# Nanobody replacements against a metal-sulfur cluster assembly factor

The target was a bacterial metal-sulfur cluster assembly factor, possibly one domain of the full protein.

Target sequence: MVDKEKVITALRDVYDPEIGVNVVDLGLIKELKIDNDNVTVDMVLTIPGCPLREYMISQVRETVESVEGVKSVTVNLLDDVWSW

Starting nanobody (VHH): QVQLVESGGGLVQAGGSLRLACIASGRTDNIVAMAWFRQAPGKEREFVAAIFRREGVAYYGESVKGRFTISRDNAKNTVYLQMNRLKPEDTAVYFCAAREVILGDSGVLEETIFWGQGTQVTVSS

Predicted starting complex, target first:
Amino acid sequence: MVDKEKVITALRDVYDPEIGVNVVDLGLIKELKIDNDNVTVDMVLTIPGCPLREYMISQVRETVESVEGVKSVTVNLLDDVWSW
Amino acid sequence: QVQLVESGGGLVQAGGSLRLACIASGRTDNIVAMAWFRQAPGKEREFVAAIFRREGVAYYGESVKGRFTISRDNAKNTVYLQMNRLKPEDTAVYFCAAREVILGDSGVLEETIFWGQGTQVTVSS
Repeated sequence: MVDKEKVITALRDVYDPEIGVNVVDLGLIKELKIDNDNVTVDMVLTIPGCPLREYMISQVRETVESVEGVKSVTVNLLDDVWSW
Repeated sequence: QVQLVESGGGLVQAGGSLRLACIASGRTDNIVAMAWFRQAPGKEREFVAAIFRREGVAYYGESVKGRFTISRDNAKNTVYLQMNRLKPEDTAVYFCAAREVILGDSGVLEETIFWGQGTQVTVSS
């Protein structure tokens, strides 16, 4: 079964390229939803309209796909504004 | 709970330096970053600087970049703000903040900000 803690640990290796901090500690990952082998990630970006939007989504998806037991990943980009 | 205690504020002449400290205590295992904010009279609270535990990366507000340095004491839950080339515009109450991130059982990442009481910095012309 997919382990939420392993997914979060893996996501701590995905970095925001402008700030250089992992997406979990930066507060970009808001929720993990696990349904059997399917993982949904709800996230935000540091900058509205970020030109690296597709890159960040791709990095999150690929990282979560590499976690043991994961068959599919959906990344939802929320419209909430990031703040510290 | 996390408690934050600031120290090091005071009165200094323009061009001078001060070093603020903030000590975090309590349940600190999930603290991922510590930061400084400031609030001048009649103004909104302004981000000053943050430092992240895992990467050690510092991040600065534009108005202080190049003059202020945030750092942390190794193996301690203490952060410092070295403030150099102080200007009267830096006069404010400076607040320490700590960011906590916990993965809840539901899968929601629970984020909490703890605040200190603040320390006054006054820069005279």

The target's site spanned helical residues including K4, I8, D13, D25 and L26, a strand from K30 to L32, and loop residues including V21 and the terminal W84. Numbering is sequential along each chain, not by an antibody scheme. All structures and outcomes were computed, and none was confirmed by experiment.

Each design was built on the baseline, the best sequence up to that point. Residues belong to the nanobody unless marked as the target's.

## V101L + E111Q

In CDR3, V101 grazed target V24 and D25, while E111 formed a salt bridge with target K30. Benchmarked against the baseline, this design ranked about equally for predicted binding and was not kept. L101 packed against target V24, and Q111 only brushed target G27. Either the salt bridge mattered little or the new packing offset its loss.

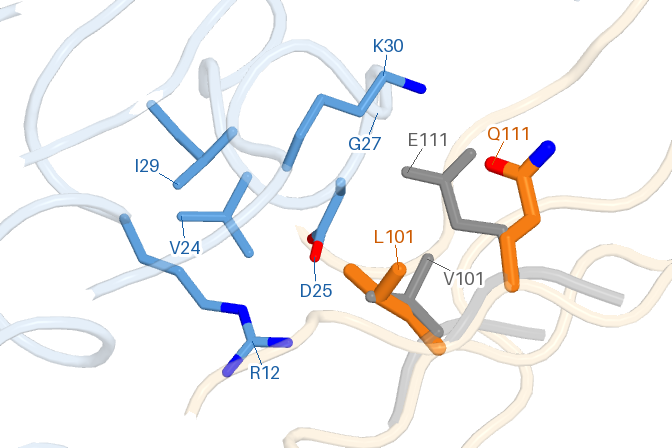
V101L + E111Q near target V24, D25, G27 and K30, with old side chains gray, new ones orange and target residues blue. Throughout, dashed lines are the polar contacts of just the one model drawn; the description keeps to bonds found in a majority of the models.

## V32I + F52V

V32 in CDR1 rested on target D25, and F52 in CDR2 covered target V21, D25 and L26. The modelled interface was far less stable, and the baseline stayed. No reliable pose emerged. Valine may have been too small to cover the ring's largely hydrophobic patch, although I32 could also have contributed.

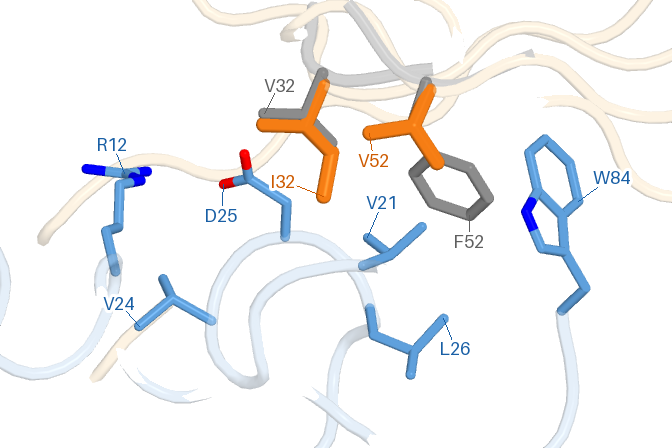
V32I + F52V laid onto the baseline pose, near target V21, D25 and L26.

## D105G + E111R

In CDR3, the D105 backbone hydrogen-bonded to target K4, and E111 paired with target K30. Predicted binding was about the same, so neither replacement was kept. G105 retained the bond, which needed no side chain. R111 brought a like charge near target K30, but packed against target G27 and bonded to the target D25 backbone, perhaps in compensation. R99 gained a bond to the target W84 backbone.

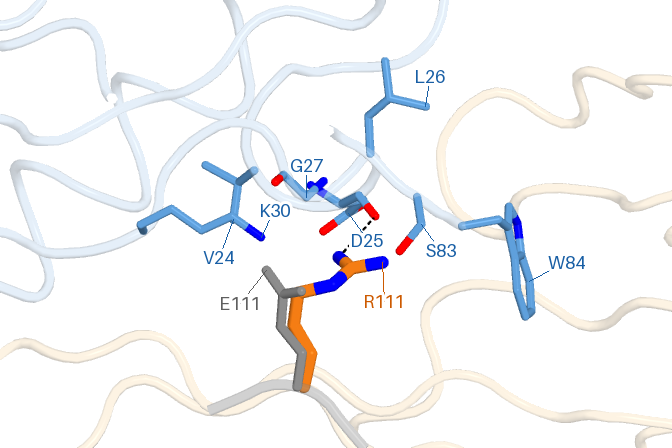
E111R near target D25, G27 and K30.

## V32T + A33V

These CDR1 residues touched target D25 and W84, respectively. The new sequence was predicted to bind about as tightly, leaving the baseline in place. Both contacts persisted, suggesting room for modest changes in polarity and size.

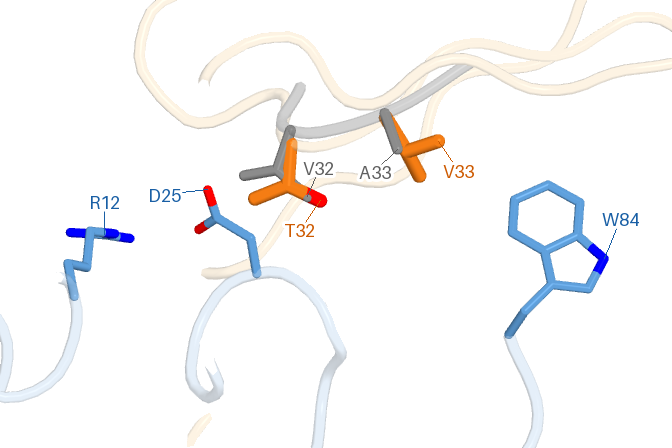
V32T + A33V near target D25 and W84.

## G107D + L109F

In CDR3, G107 and L109 made backbone-to-backbone hydrogen bonds with target L32 and K30, and L109 packed against target I8, I29 and K30. This design ranked below the baseline for predicted binding and was dropped. Those contacts survived, and D107 added a salt bridge to target K4. However, L103 lost target E5 and D105 lost its bond to target K4, so the larger side chains may have shifted the loop.

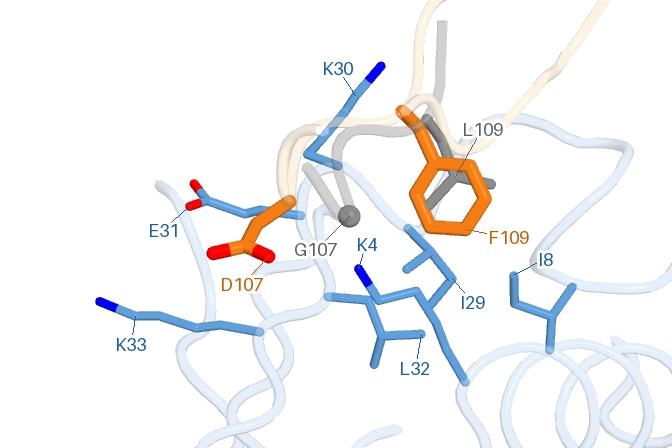
G107D + L109F near target K4, I8, K30 and L32.

## R99M + L109F

R99 in CDR3 bonded to the backbone of target D25 and L26 and lay against target W84; L109 sat on target I8, I29 and K30. The computed interface was much less stable, and the design was discarded. M99 kept the packing, but its side chain could not donate hydrogen bonds. L103 and D105 lost the same contacts as in the previous design, implicating the shared F109 in that shift.

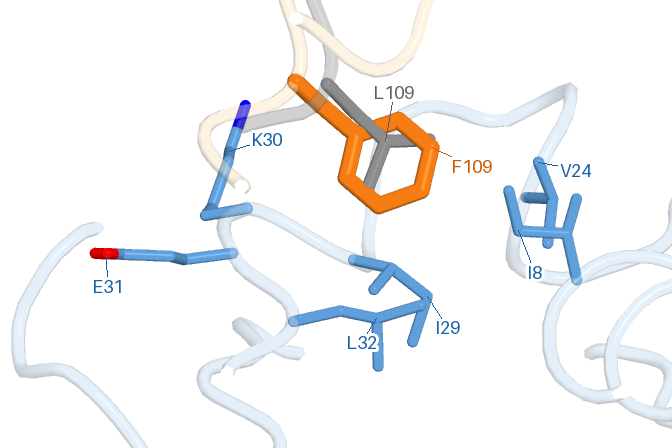
L109F near target I8, I29 and K30.

## A33L + G107I

A33 touched target W84, and G107 paired with the target L32 backbone. Predicted binding was far weaker, and the baseline stood. L33 still met target W84, and I107 kept its backbone bond while contacting target E31 and K33. But R99 lost target W84 and L109 lost target K30. A branched residue replacing glycine may have distorted the strand pairing, though its effect was not separated from that of L33.

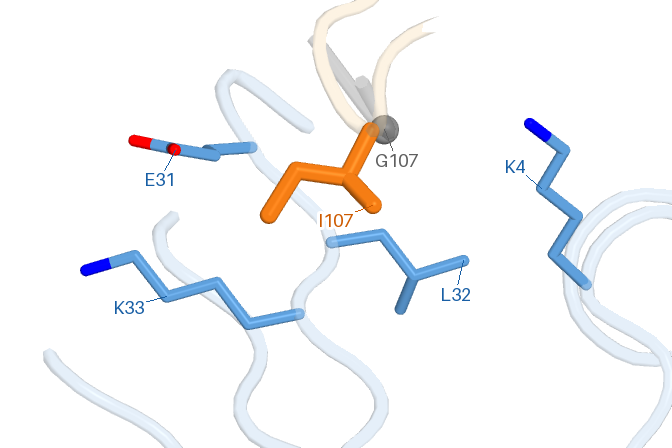
G107I near target E31, L32 and K33.

## R54I + G107H

R54 in CDR2 lay against target R12 and formed a salt bridge with target D13; G107 bonded to target L32. This sequence was predicted to bind much more loosely and was set aside. Both new residues made only glancing contact, while V108 lost target E31 and L109 lost target K30. Losing the charge pair and the strand pairing together probably explained the drop.

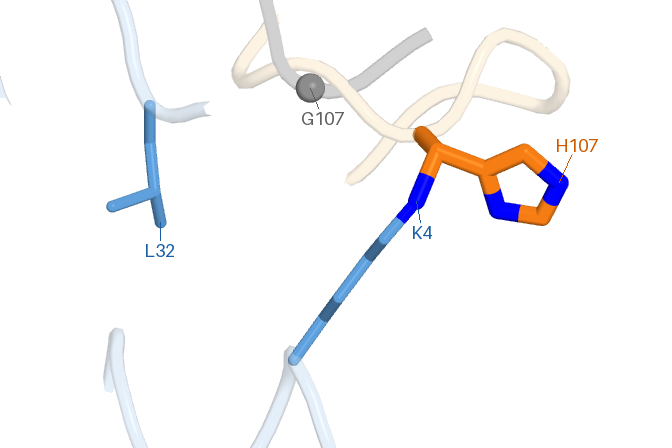
G107H near target K4 and L32.

## M34R + R99K

M34 in CDR1 had no steady target contact, whereas R99 bonded to the backbone of target D25 and L26 and touched target W84. The design ranked higher for predicted binding and became the baseline. K99 preserved arginine's charge and contacts, R34 made no lasting contact, and E111 lost its salt bridge. The contacts did not explain the gain.

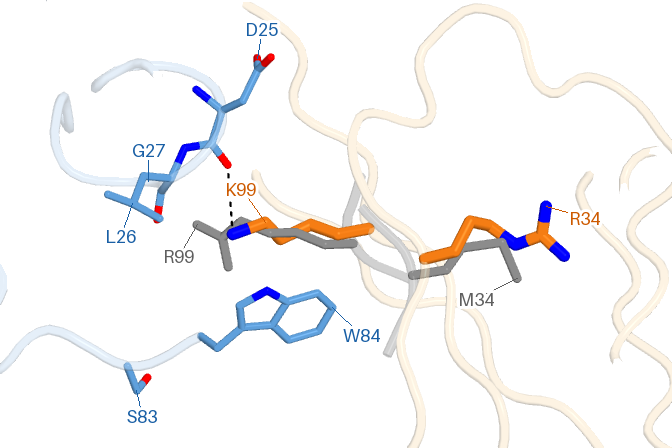
M34R + R99K with target D25, L26 and W84.

## A33S + F52W

A33 touched target W84, and F52 now covered target V21, D25, L26 and W84. The modelled interface was more stable, and both replacements were carried forward. S33 added a hydrogen bond to target W84, while W52 kept the packing and bonded to the target D25 backbone. A97 also reached target W84, although K99 lost its backbone bonds. Adding hydrogen-bonding groups without giving up packing probably helped.

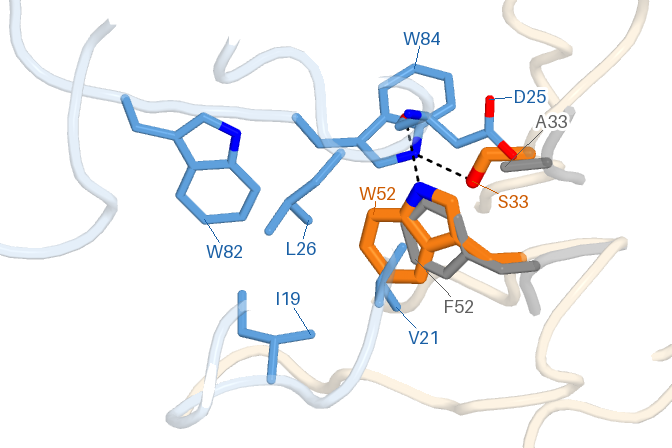
A33S + F52W near target V21, D25, L26 and W84.

## V101I + G104L

In CDR3, V101 only brushed target R12 and V24, and G104 grazed target K4. Predicted binding was stronger, making this the new baseline. I101 settled against target D25, while L104 remained peripheral. The longer isoleucine may have filled a gap, but an effect of L104 on loop shape was also possible.

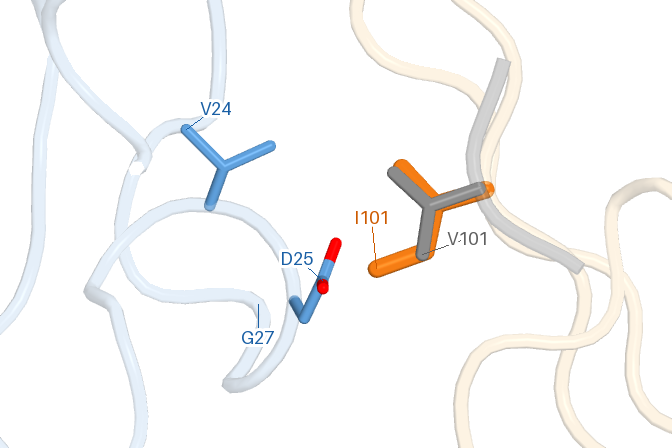
V101I near target V24, D25 and G27.

## K99T + E111L

K99 lay against target W84, and E111 again formed a salt bridge with target K30 in this baseline. The sequence was predicted to bind far more loosely and was not retained. The complex could not be placed with confidence. Because earlier changes at 111 were tolerated, losing the long, positive side chain at 99 was the likelier cause, though leucine was not tested alone.

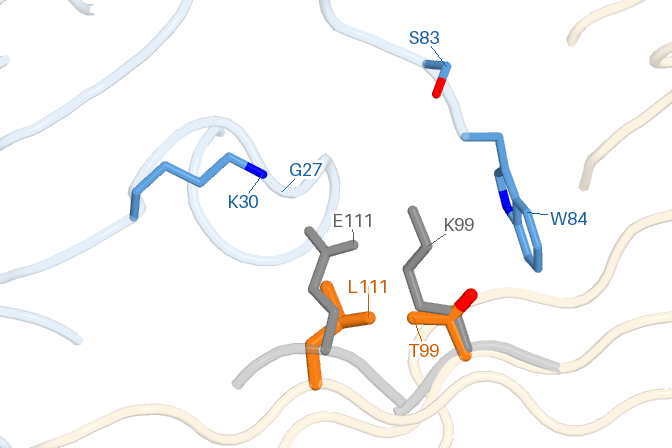
K99T + E111L laid onto the baseline pose, near target K30 and W84.

## V32P + G107H

V32 rested on target D25, and G107 paired with target L32. Against the baseline, this design ranked lower for predicted binding and was dropped. P32 kept its contact, and H107 kept the backbone bond while packing along target E31 to K33. The contacts offered no explanation; adding proline or removing glycine may have strained a loop.

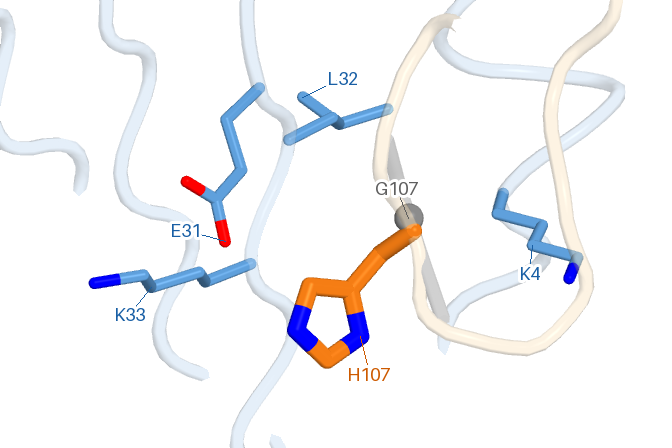
G107H near target E31, L32 and K33.

## S33P + W52F

S33 bonded to and packed against target W84. W52 covered target I19, V21, D25, L26 and W84 and bonded to the target D25 backbone. The predicted interface was far less stable, so the baseline remained. Both hydrogen bonds vanished, and F52 no longer reached target I19. P33, A35 and A97 were all off target W84, although Y59 met it. The pocket around that tryptophan had probably been disrupted.

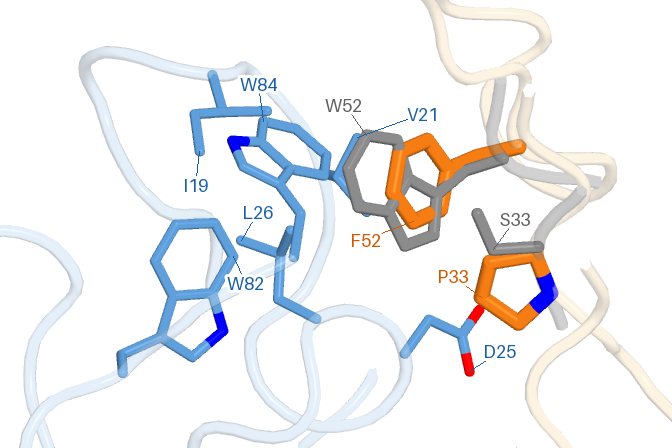
S33P + W52F near target I19, D25 and W84.

## V32T + E111Q

V32 touched target D25, and E111 paired with target K30. Computed binding was essentially unchanged, and neither replacement was adopted. T32 kept its contact and Q111 bonded to the target G27 backbone, while S33 lost its packing against target W84. The salt bridge again appeared dispensable.

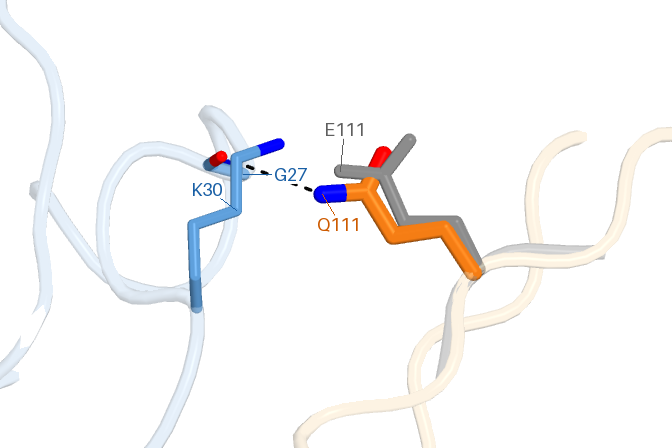
E111Q near target G27 and K30.

## E55G + E111N

E55 in CDR2 packed against target Y15 and V21 and hydrogen-bonded to target N22, but sat near the like-charged target D25. E111 paired with target K30. The sequence was predicted to bind about as tightly, and the baseline was retained. G55 lost contact, N111 barely reached the target, and R54 switched its salt bridge from target D13 to D25. Relief of repulsion may have balanced the losses.

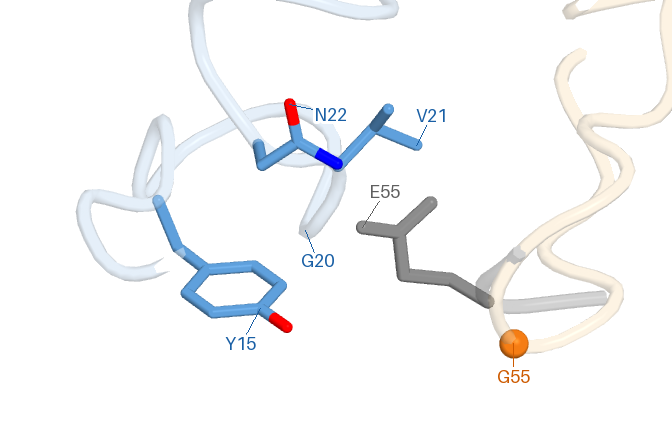
E55G near target Y15, V21 and N22.

## S33W + A35G

Both CDR1 residues packed against target W84, and S33 also bonded to it. This design ranked about level with the baseline for predicted binding and did not replace it. W33 packed against target W84, G35 lost contact, and W52 lost its hydrogen bond. Y59 gained a bond to the target I19 backbone. The large ring may have compensated for the lost contacts, perhaps accommodated by the smaller residue at 35.

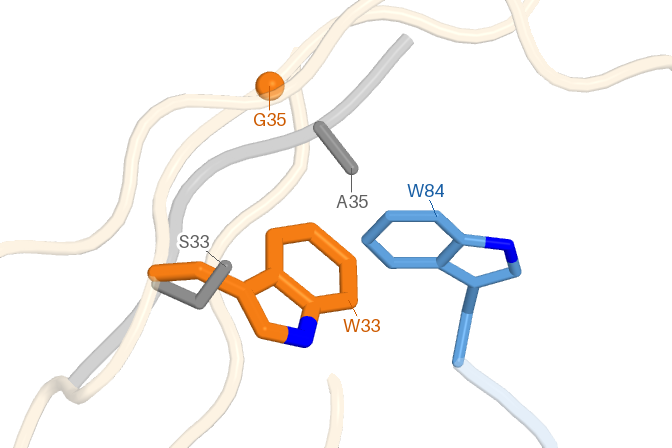
S33W + A35G near target W84.

## What the predictions favored

The best design carried A33S + M34R + F52W + R99K + V101I + G104L. It ranked far above the start for predicted binding, with a confidently modelled interface.

Final sequence: QVQLVESGGGLVQAGGSLRLACIASGRTDNIVSRAWFRQAPGKEREFVAAIWRREGVAYYGESVKGRFTISRDNAKNTVYLQMNRLKPEDTAVYFCAAKEIILLDSGVLEETIFWGQGTQVTVSS

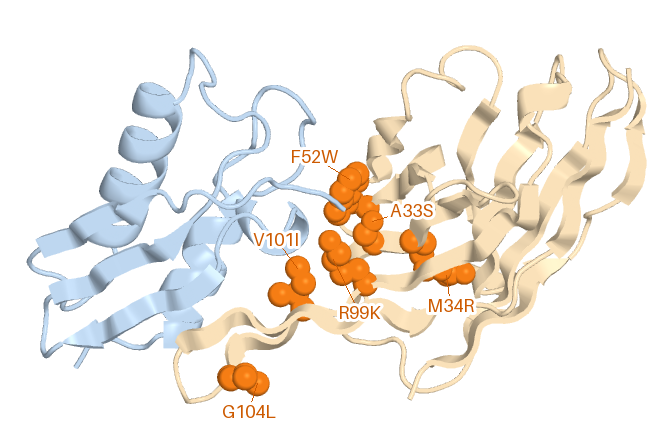
The final complex, with the target pale blue, the nanobody pale orange and side chains differing from the start as orange spheres.

The predictions favored enclosing target W84 with small residues (S33, A35, A50, A97), aromatics (F37, F47, W52) and a long, positive side chain at 99. They favored a large aromatic at 52 over target V21 and L26, preferably tryptophan with its hydrogen bond. Along CDR3, they favored aliphatic packing from I101, L103 and L109, with G107 and L109 pairing against the target strand. Positions 55, 105 and 111 appeared more forgiving.

Designs fared worse with a replacement for G107, phenylalanine at 109, methionine or threonine at 99, valine at 52, isoleucine at 54, leucine at 33, or proline at 32 or 33. Because replacements came in pairs, these are patterns to avoid rather than isolated effects.